# Side-chain requirements for a minibinder against a Xenorhabdus XRE-family regulator

A protein surface that mixes nonpolar side chains with amides, hydroxyls and charges poses a double problem: a binder must shield the nonpolar groups from water while compensating any polar groups it buries. Such a surface is considered here, on a putative XRE-family transcriptional regulator from Xenorhabdus.

The target sequence, possibly a single domain of the protein, is: MSTMGSRITKERNRLNINQSTFETFIECPRNSLWRYEQDEIPLEGTHLQRLAAIGFDVAYILTGNRIQIMDISIEEQGIIEQYRAMTEASRLKLQKAGNSIAYGRNRESVRLK

The starting design, a 90-residue minibinder, is: SSLKEAVRRYKDDNGGRGAALALIIFSALPLFIKKGVNVAELINKAQNYEGEPTREELIEVLMEFGFSREEAEEIVDEHIEKYPEFFPDN

This is the structural model for those sequences.
């Protein structure tokens, strides 16, 4: 299992942020990055705020899990909100109808009666 | 300590390259967040900048990231006035 320090390293490498830039942006002492990355000291809340501002995935750093961000339109968001407001029964009907519209051409024989 | 000390440290560690751009990013970070700028990409521009950007080059970088020319000029000129030691060509 990854550690918090190793996830800091992974995020810094993903963003191509060098040691001096990291230390400058979180306002920690010169040459202290290795302590955070080796799990010798924890990041503080103010450090996490600054890292989030420059694009670090702080949820991943803290938990080991990434929050998946979907690129969805305003129209798509509206459909999601309508779906969430539905009853379970209505959601299932919508799923069947949506699947039929999106993918189903072989289902015409079901409609003969 | 202070923003000036942090930027001087950055300048020393990066061979003087991109320090003016780094200063602007550090100083105006809330503005870049509000504008929706990809701050990591802008930071990478500073880390990899060959030499020190001129006033016009700084304006062009900011415009590349979504600022109008007027906005970029105001940002750059404000920092030149406030922190002249990081902009020796001005």
């Amino acid at each position: 299992m990854s550690t918090m320090g190793s996830r800091i390293t992974k995020e810094r490498n993903r963003l191509n942020i060098n040691q001096s830039t990291f230390e400058t942006f979180i306002e920690c002492p010169r040459n202290s990055l290795w302590r955070y990355e080796q799990d010798e000291i924890p990041l503080e809340g103010t450090h996490l705020q600054r890292l989030a501002a420059i694009g670090f995935d702080v949820a991943y750093i803290l938990t080991g899990n990434r929050i998946q961000i979907m690129d969805i339109s305003i129209e798509e968001q509206g459909i999601i909100e309508q779906y969430r407001a539905m009853t379970e029964a209505s959601r299932l009907k919508l799923q069947k109808a949506g699947n039929s519209i999106a993918y189903g051409r072989n289902r015409e024989s079901v409609r003969l009666k | 300590s202070s923003l000036k000390e942090a930027v001087r440290r950055y300048k020393d560690d990066n061979g003087g390259r991109g320090a003016a751009l780094a200063l602007i990013i550090f100083s105006a970070l809330p503005l870049f967040i509000k504008k929706g700028v990809n701050v990591a990409e802008l930071i990478n521009k500073a880390q990899n900048y060959e030499g020190e950007p001129t006033r016009e080059e700084l304006i062009e970088v900011l415009m590349e990231f979504g600022f109008s020319r007027e906005e970029a000029e105001e940002i750059v000129d404000e920092h030149i006035e406030k922190y002249p030691e990081f902009f020796p060509d001005n």

The site comprises helical target residues, including Leu15, Thr21, Thr24, Phe25, Ala53 and Ile54, and loop residues from Asn16 to Asn18 and Glu27 to Arg30. All structures and binding outcomes here are computed predictions, not experimental measurements. Each mutant derives from, and is compared with, the best design so far, termed the incumbent. The first incumbent is the starting design, which cannot be placed on the target with confidence.

(1) With leucine in place of Ala40, in binder helix 3, predicted binding is reduced. Neither design has a reliable pose, so contacts offer no explanation, and alanine stays.

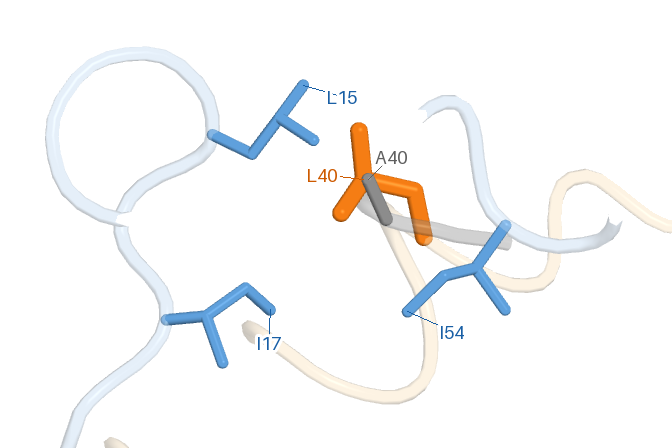
Leucine (orange) in place of binder Ala40 (gray), with target Leu15, Ile17 and Ile54 in blue. The close-ups each come from a single predicted structure, whose polar contacts are dashed; the discussion ignores those that don't recur across predictions.

(2) Once glutamine is introduced in place of Tyr10 in helix 1, and tyrosine in place of Asn44 in helix 3, the binder is expected to become weaker. Its placement remains uncertain, and the loss cannot be assigned to either replacement. Both are dropped.

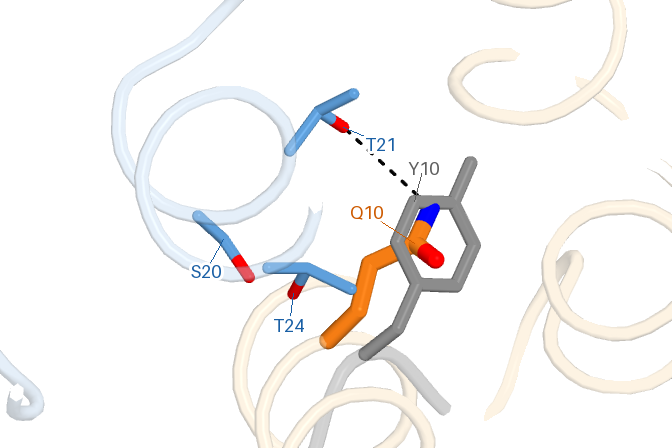
Glutamine in place of binder Tyr10, with target Ser20, Thr21 and Thr24.

(3) With leucine installed in place of Ile33, in helix 2, the design is predicted to be an inferior binder. The replacement only moves a side-chain branch, and without a trustworthy complex its cost is unexplained. Isoleucine is retained.

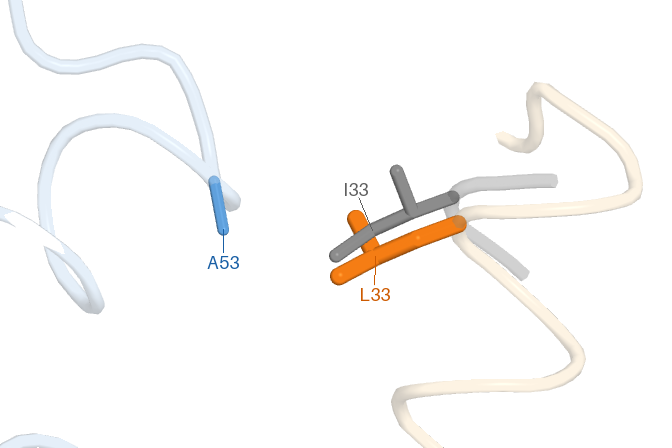
Leucine in place of binder Ile33, with target Ala53.

(4) In the mutant with arginine in place of binder Ala40, computed recognition of the target is poorer. A long cation thus serves no better than nonpolar leucine, although no dependable pose shows why. The starting design remains the incumbent.

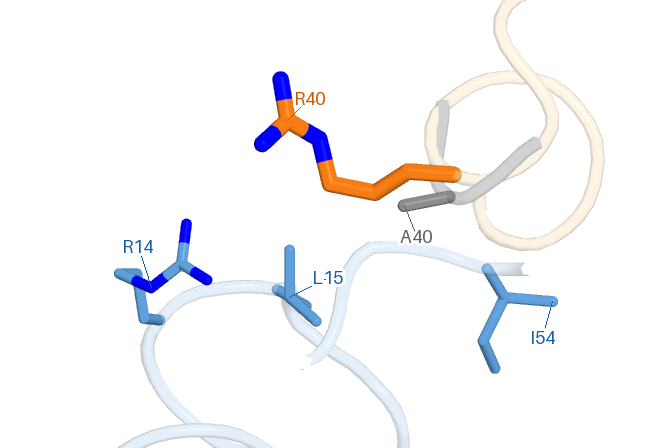
Arginine in place of binder Ala40, with target Arg14, Leu15 and Ile54.

(5) What glutamate in place of binder Asp12 and tyrosine in place of Phe26 do to predicted binding is improve it. A defined complex now emerges. Glu12, in helix 1, forms a salt bridge with target Arg30, while Tyr26, in helix 2, lies against target Phe25 and Glu27 and hydrogen-bonds to the latter. The longer reach of glutamate or the added hydroxyl could be responsible, but their effects are not separated. Both are carried forward.

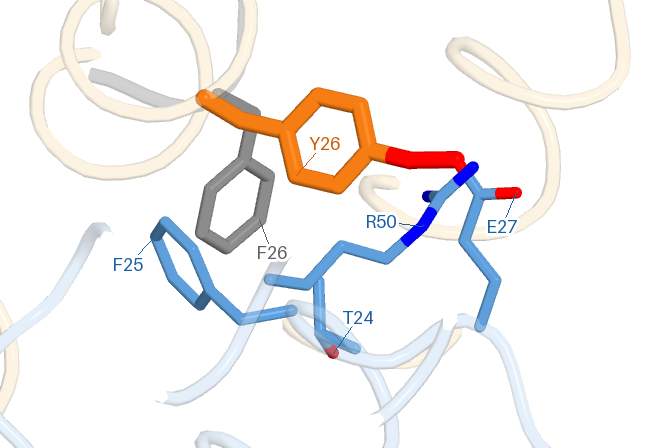
Tyrosine in place of binder Phe26, with target Thr24, Phe25, Glu27 and Arg50.

(6) The effect of lysine in place of binder Ala40 on modelled binding is strongly negative. The incumbent's alanine rests against target Leu15, whereas the mutant has no reliable placement and is discarded. Leucine, arginine and lysine all fare worse here, suggesting that the position has little room for a large side chain, charged or not.

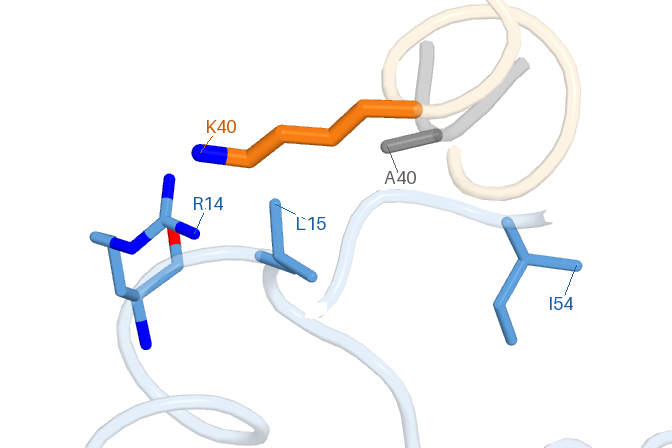
Lysine in place of binder Ala40, laid onto the earlier design's pose, with target Arg14, Leu15 and Ile54.

(7) With arginine in place of binder Tyr10, binding is predicted to be reduced. The tyrosine covers target Thr21 and Thr24, and with arginine the pose becomes uncertain. A flexible cation is probably a poor substitute for a ring against the threonine methyl groups, and Tyr10 stays.

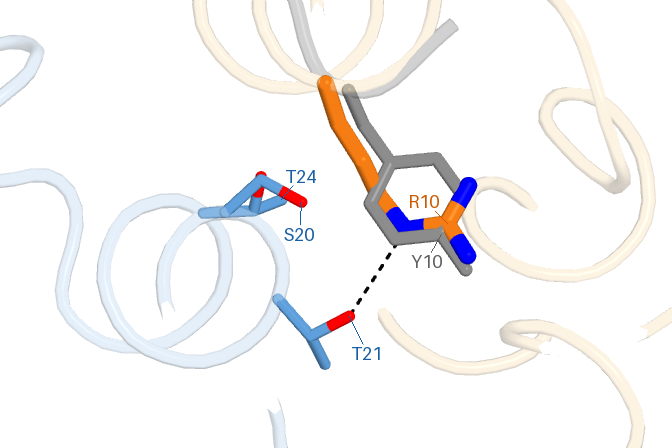
Arginine in place of binder Tyr10, with target Ser20, Thr21 and Thr24.

(8) Once phenylalanine stands in place of Tyr10 and valine in place of Ile43, the binder is expected to become far weaker. In the incumbent, Tyr10 meets the target threonines and Ile43, in helix 3, meets target Phe25 and Ile54. Removing just a hydroxyl and a methylene leaves no well-defined complex. Either loss, or both, may be responsible, and neither replacement is kept.

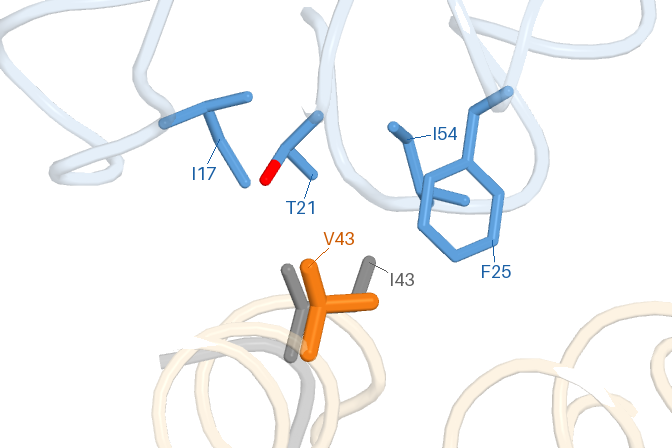
Valine in place of binder Ile43, with target Ile17, Thr21, Phe25 and Ile54.

(9) With methionine installed in place of Tyr10, the design is modelled as an inferior binder and is set aside. The packing against target Thr21 and Thr24 again gives way to an unresolved pose. Nonpolar character alone seems insufficient, and the shape of tyrosine, perhaps with its hydroxyl, may matter.

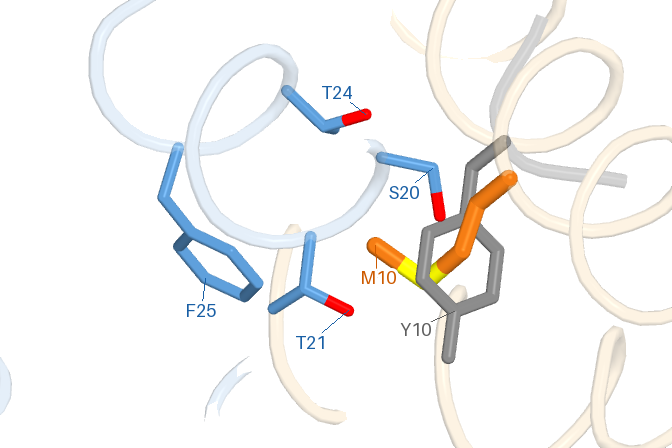
Methionine in place of binder Tyr10, with target Ser20, Thr21, Thr24 and Phe25.

(10) In the mutant with alanine in place of binder Ile25, in helix 2, predicted recognition is poorer. Isoleucine presses against target Phe25, and the truncated mutant cannot be positioned reliably. A methyl group is presumably too short to cover that ring, so Ile25 remains.

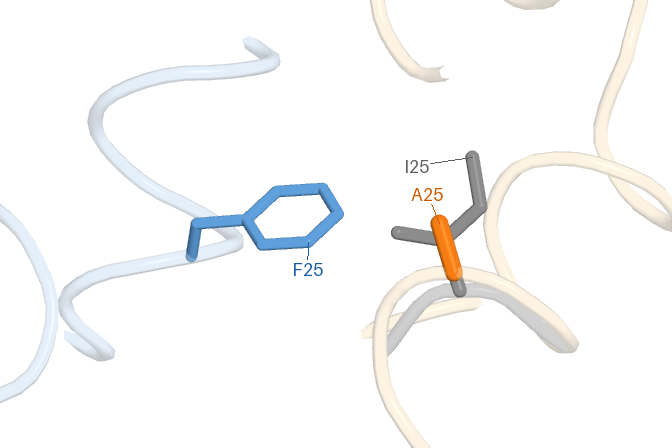
Alanine in place of binder Ile25, with target Phe25.

(11) Methionine in place of binder Ile33 does essentially nothing to computed binding. Both side chains contact target Ala53, suggesting some latitude in shape, though the earlier loss with leucine shows that this need not extend to every nonpolar residue. The incumbent keeps isoleucine.

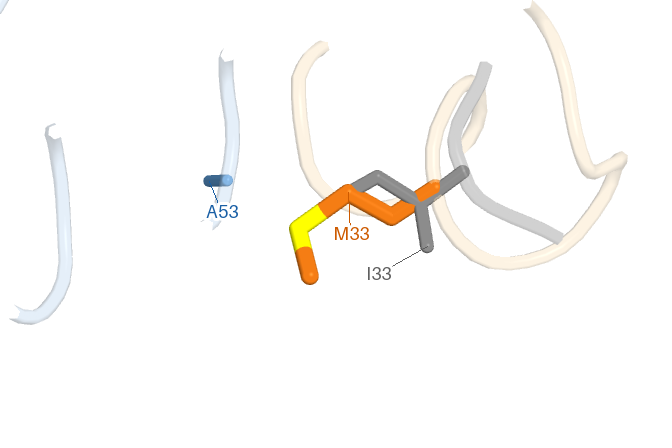
Methionine in place of binder Ile33, with target Ala53.

(12) The effect of leucine in place of binder Tyr26 on predicted binding is strongly positive. Leucine preserves the contact with target Phe25 but gives up the packing and hydrogen bond with Glu27. Elsewhere, binder Ala40 gains a backbone-to-backbone hydrogen bond with target Ile54, binder Asn14 loses its hydrogen bond to target Ser20, and binder Leu29 loses its packing against target Ala53. These shifts suggest that a smaller, aliphatic side chain lets the binder settle more favorably around Phe25. The mutant becomes the incumbent.

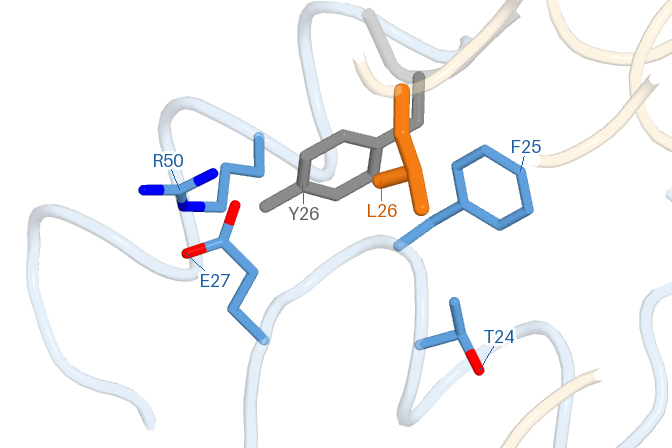
Leucine in place of binder Tyr26, with target Thr24, Phe25, Glu27 and Arg50.

(13) With leucine in place of binder Ala6, in helix 1, modelled binding is enhanced. Alanine only grazes target Thr24, whereas leucine lies against both Thr24 and Glu27. It plausibly fills a gap and buries the nonpolar portions of these polar side chains. Leu6 is carried forward.

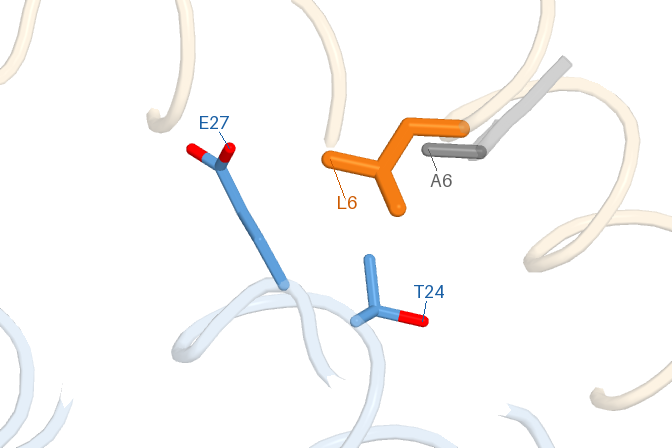
Leucine in place of binder Ala6, with target Thr24 and Glu27.

(14) Once histidine is introduced in place of Gln47, in helix 3, the binder is predicted to become weaker. Glutamine hydrogen-bonds to target Thr21 and to the backbone of Asn16 and Asn18, and also rests on Asn18. Histidine offers only a hydrogen bond to Asn18, probably because its ring cannot reproduce the donor and acceptor geometry of a flexible amide side chain. Gln47 stays.

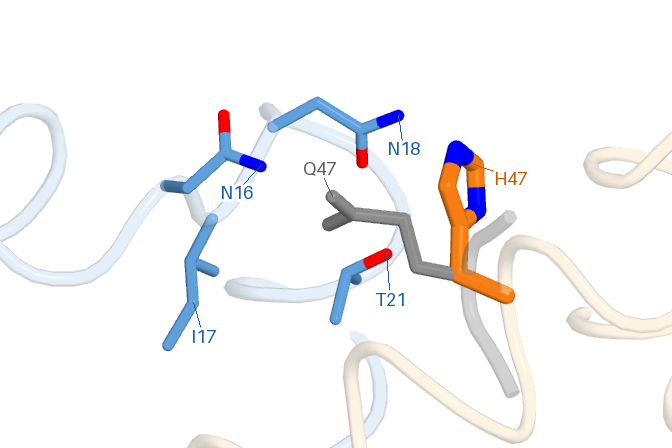
Histidine in place of binder Gln47, with target Asn16, Ile17, Asn18 and Thr21.

(15) With lysine installed in place of Leu6, the design is expected to prove an inferior binder. Lysine still lies against target Glu27 and adds a salt bridge to it, but loses the contact with Thr24. As the comparison with alanine also suggests, covering Thr24 appears valuable, here more so than an ion pair. Leucine is retained.

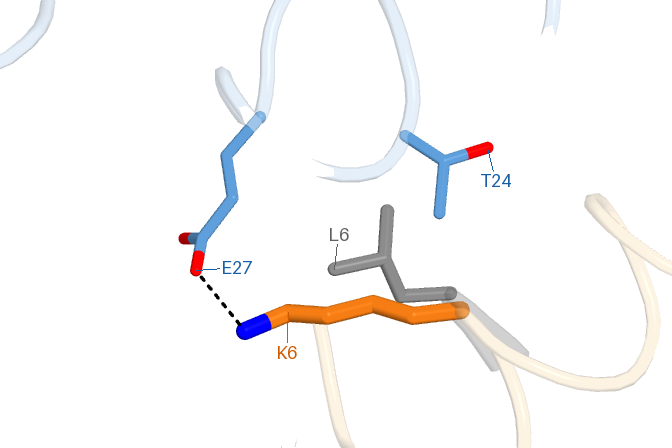
Lysine in place of binder Leu6, with target Thr24 and Glu27.

(16) In the mutant with asparagine in place of binder Arg9 and glutamine in place of Leu29, computed recognition is far poorer. Arg9, in helix 1, hydrogen-bonds to the backbone of target Glu23 and Cys28 while lying against the like-charged Arg30. Asparagine contacts and hydrogen-bonds to Arg30 but forfeits the backbone bonds. In helix 2, Leu29 only brushes target Ala53 and Ile54, and glutamine brings a polar amide into marginal contact with these and Phe25. Binder Leu6 also loses its packing against target Thr24. Either replacement could account for the loss, and both are dropped.

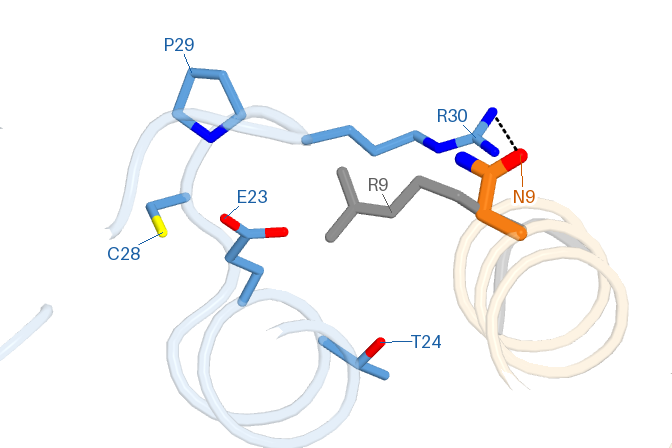
Asparagine in place of binder Arg9, with target Glu23, Thr24, Cys28, Pro29 and Arg30.

(17) What tryptophan in place of binder Arg9 does to predicted binding is reduce it. The indole spreads over target Glu23, Thr24 and Arg30, and binder Tyr10 and Gln47 gain hydrogen bonds to target Thr21 and Asn18, respectively. Arginine's bonds to the target backbone are nevertheless lost, and they seem to outweigh both these gains and the relief of charge repulsion. Arg9 is kept.

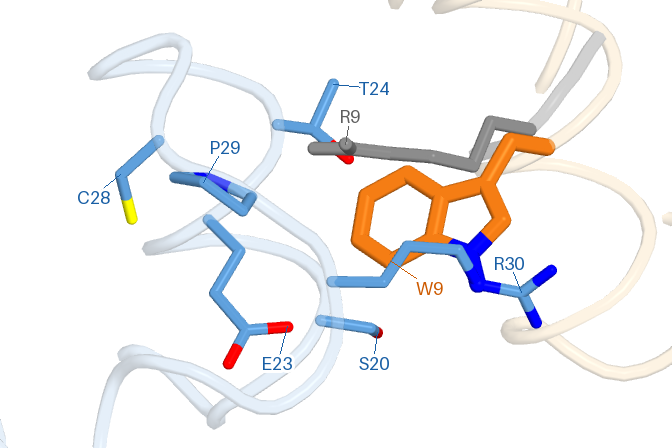
Tryptophan in place of binder Arg9, with target Glu23, Thr24, Cys28 and Arg30 among the residues drawn.

The best design overall is mutant 13, which carries Leu6, Glu12 and Leu26 and is predicted to bind far better than the start, in a confidently modelled complex. Its sequence is: SSLKELVRRYKEDNGGRGAALALIILSALPLFIKKGVNVAELINKAQNYEGEPTREELIEVLMEFGFSREEAEEIVDEHIEKYPEFFPDN

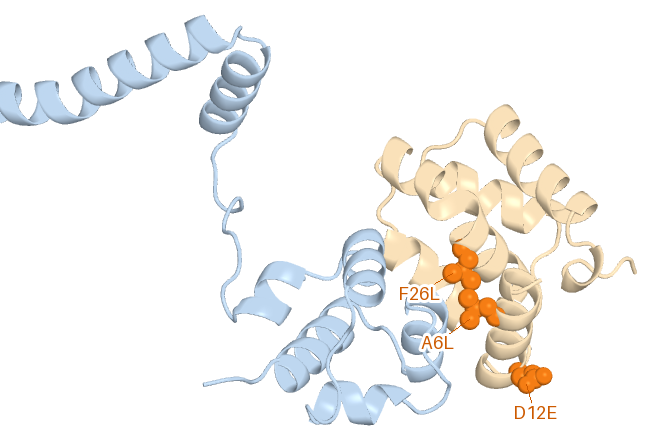
The whole final complex, with the target pale blue, the binder pale orange and the side chains that differ from the start as orange spheres.

The predictions favor a binder that covers the target's nonpolar patch with aliphatic side chains: Ile25, Leu26 and Ile43 against target Phe25, Val39 and Ile43 against target Ile54, and isoleucine or methionine at position 33 against target Ala53. Binder Tyr10 extends this cover over target Thr21 and Thr24, and Leu6 over Thr24 and Glu27.

Around the patch, they favor polar side chains that reach the target backbone: binder Arg9 to Glu23 and Cys28, Gln47 to Asn16 and Asn18, and Asn44 to Leu15. Binder Glu12 and Asp13 pair with target Arg30, although neither they nor Asn44 are tested in isolation. The predictions disfavor large residues at binder position 40, truncation of Ile25, tyrosine rather than leucine at 26, lysine at 6, and the replacements tried for Arg9, Tyr10 and Gln47. An added salt bridge or hydrogen bond appears a poor exchange when it costs close packing or a bond to the target backbone.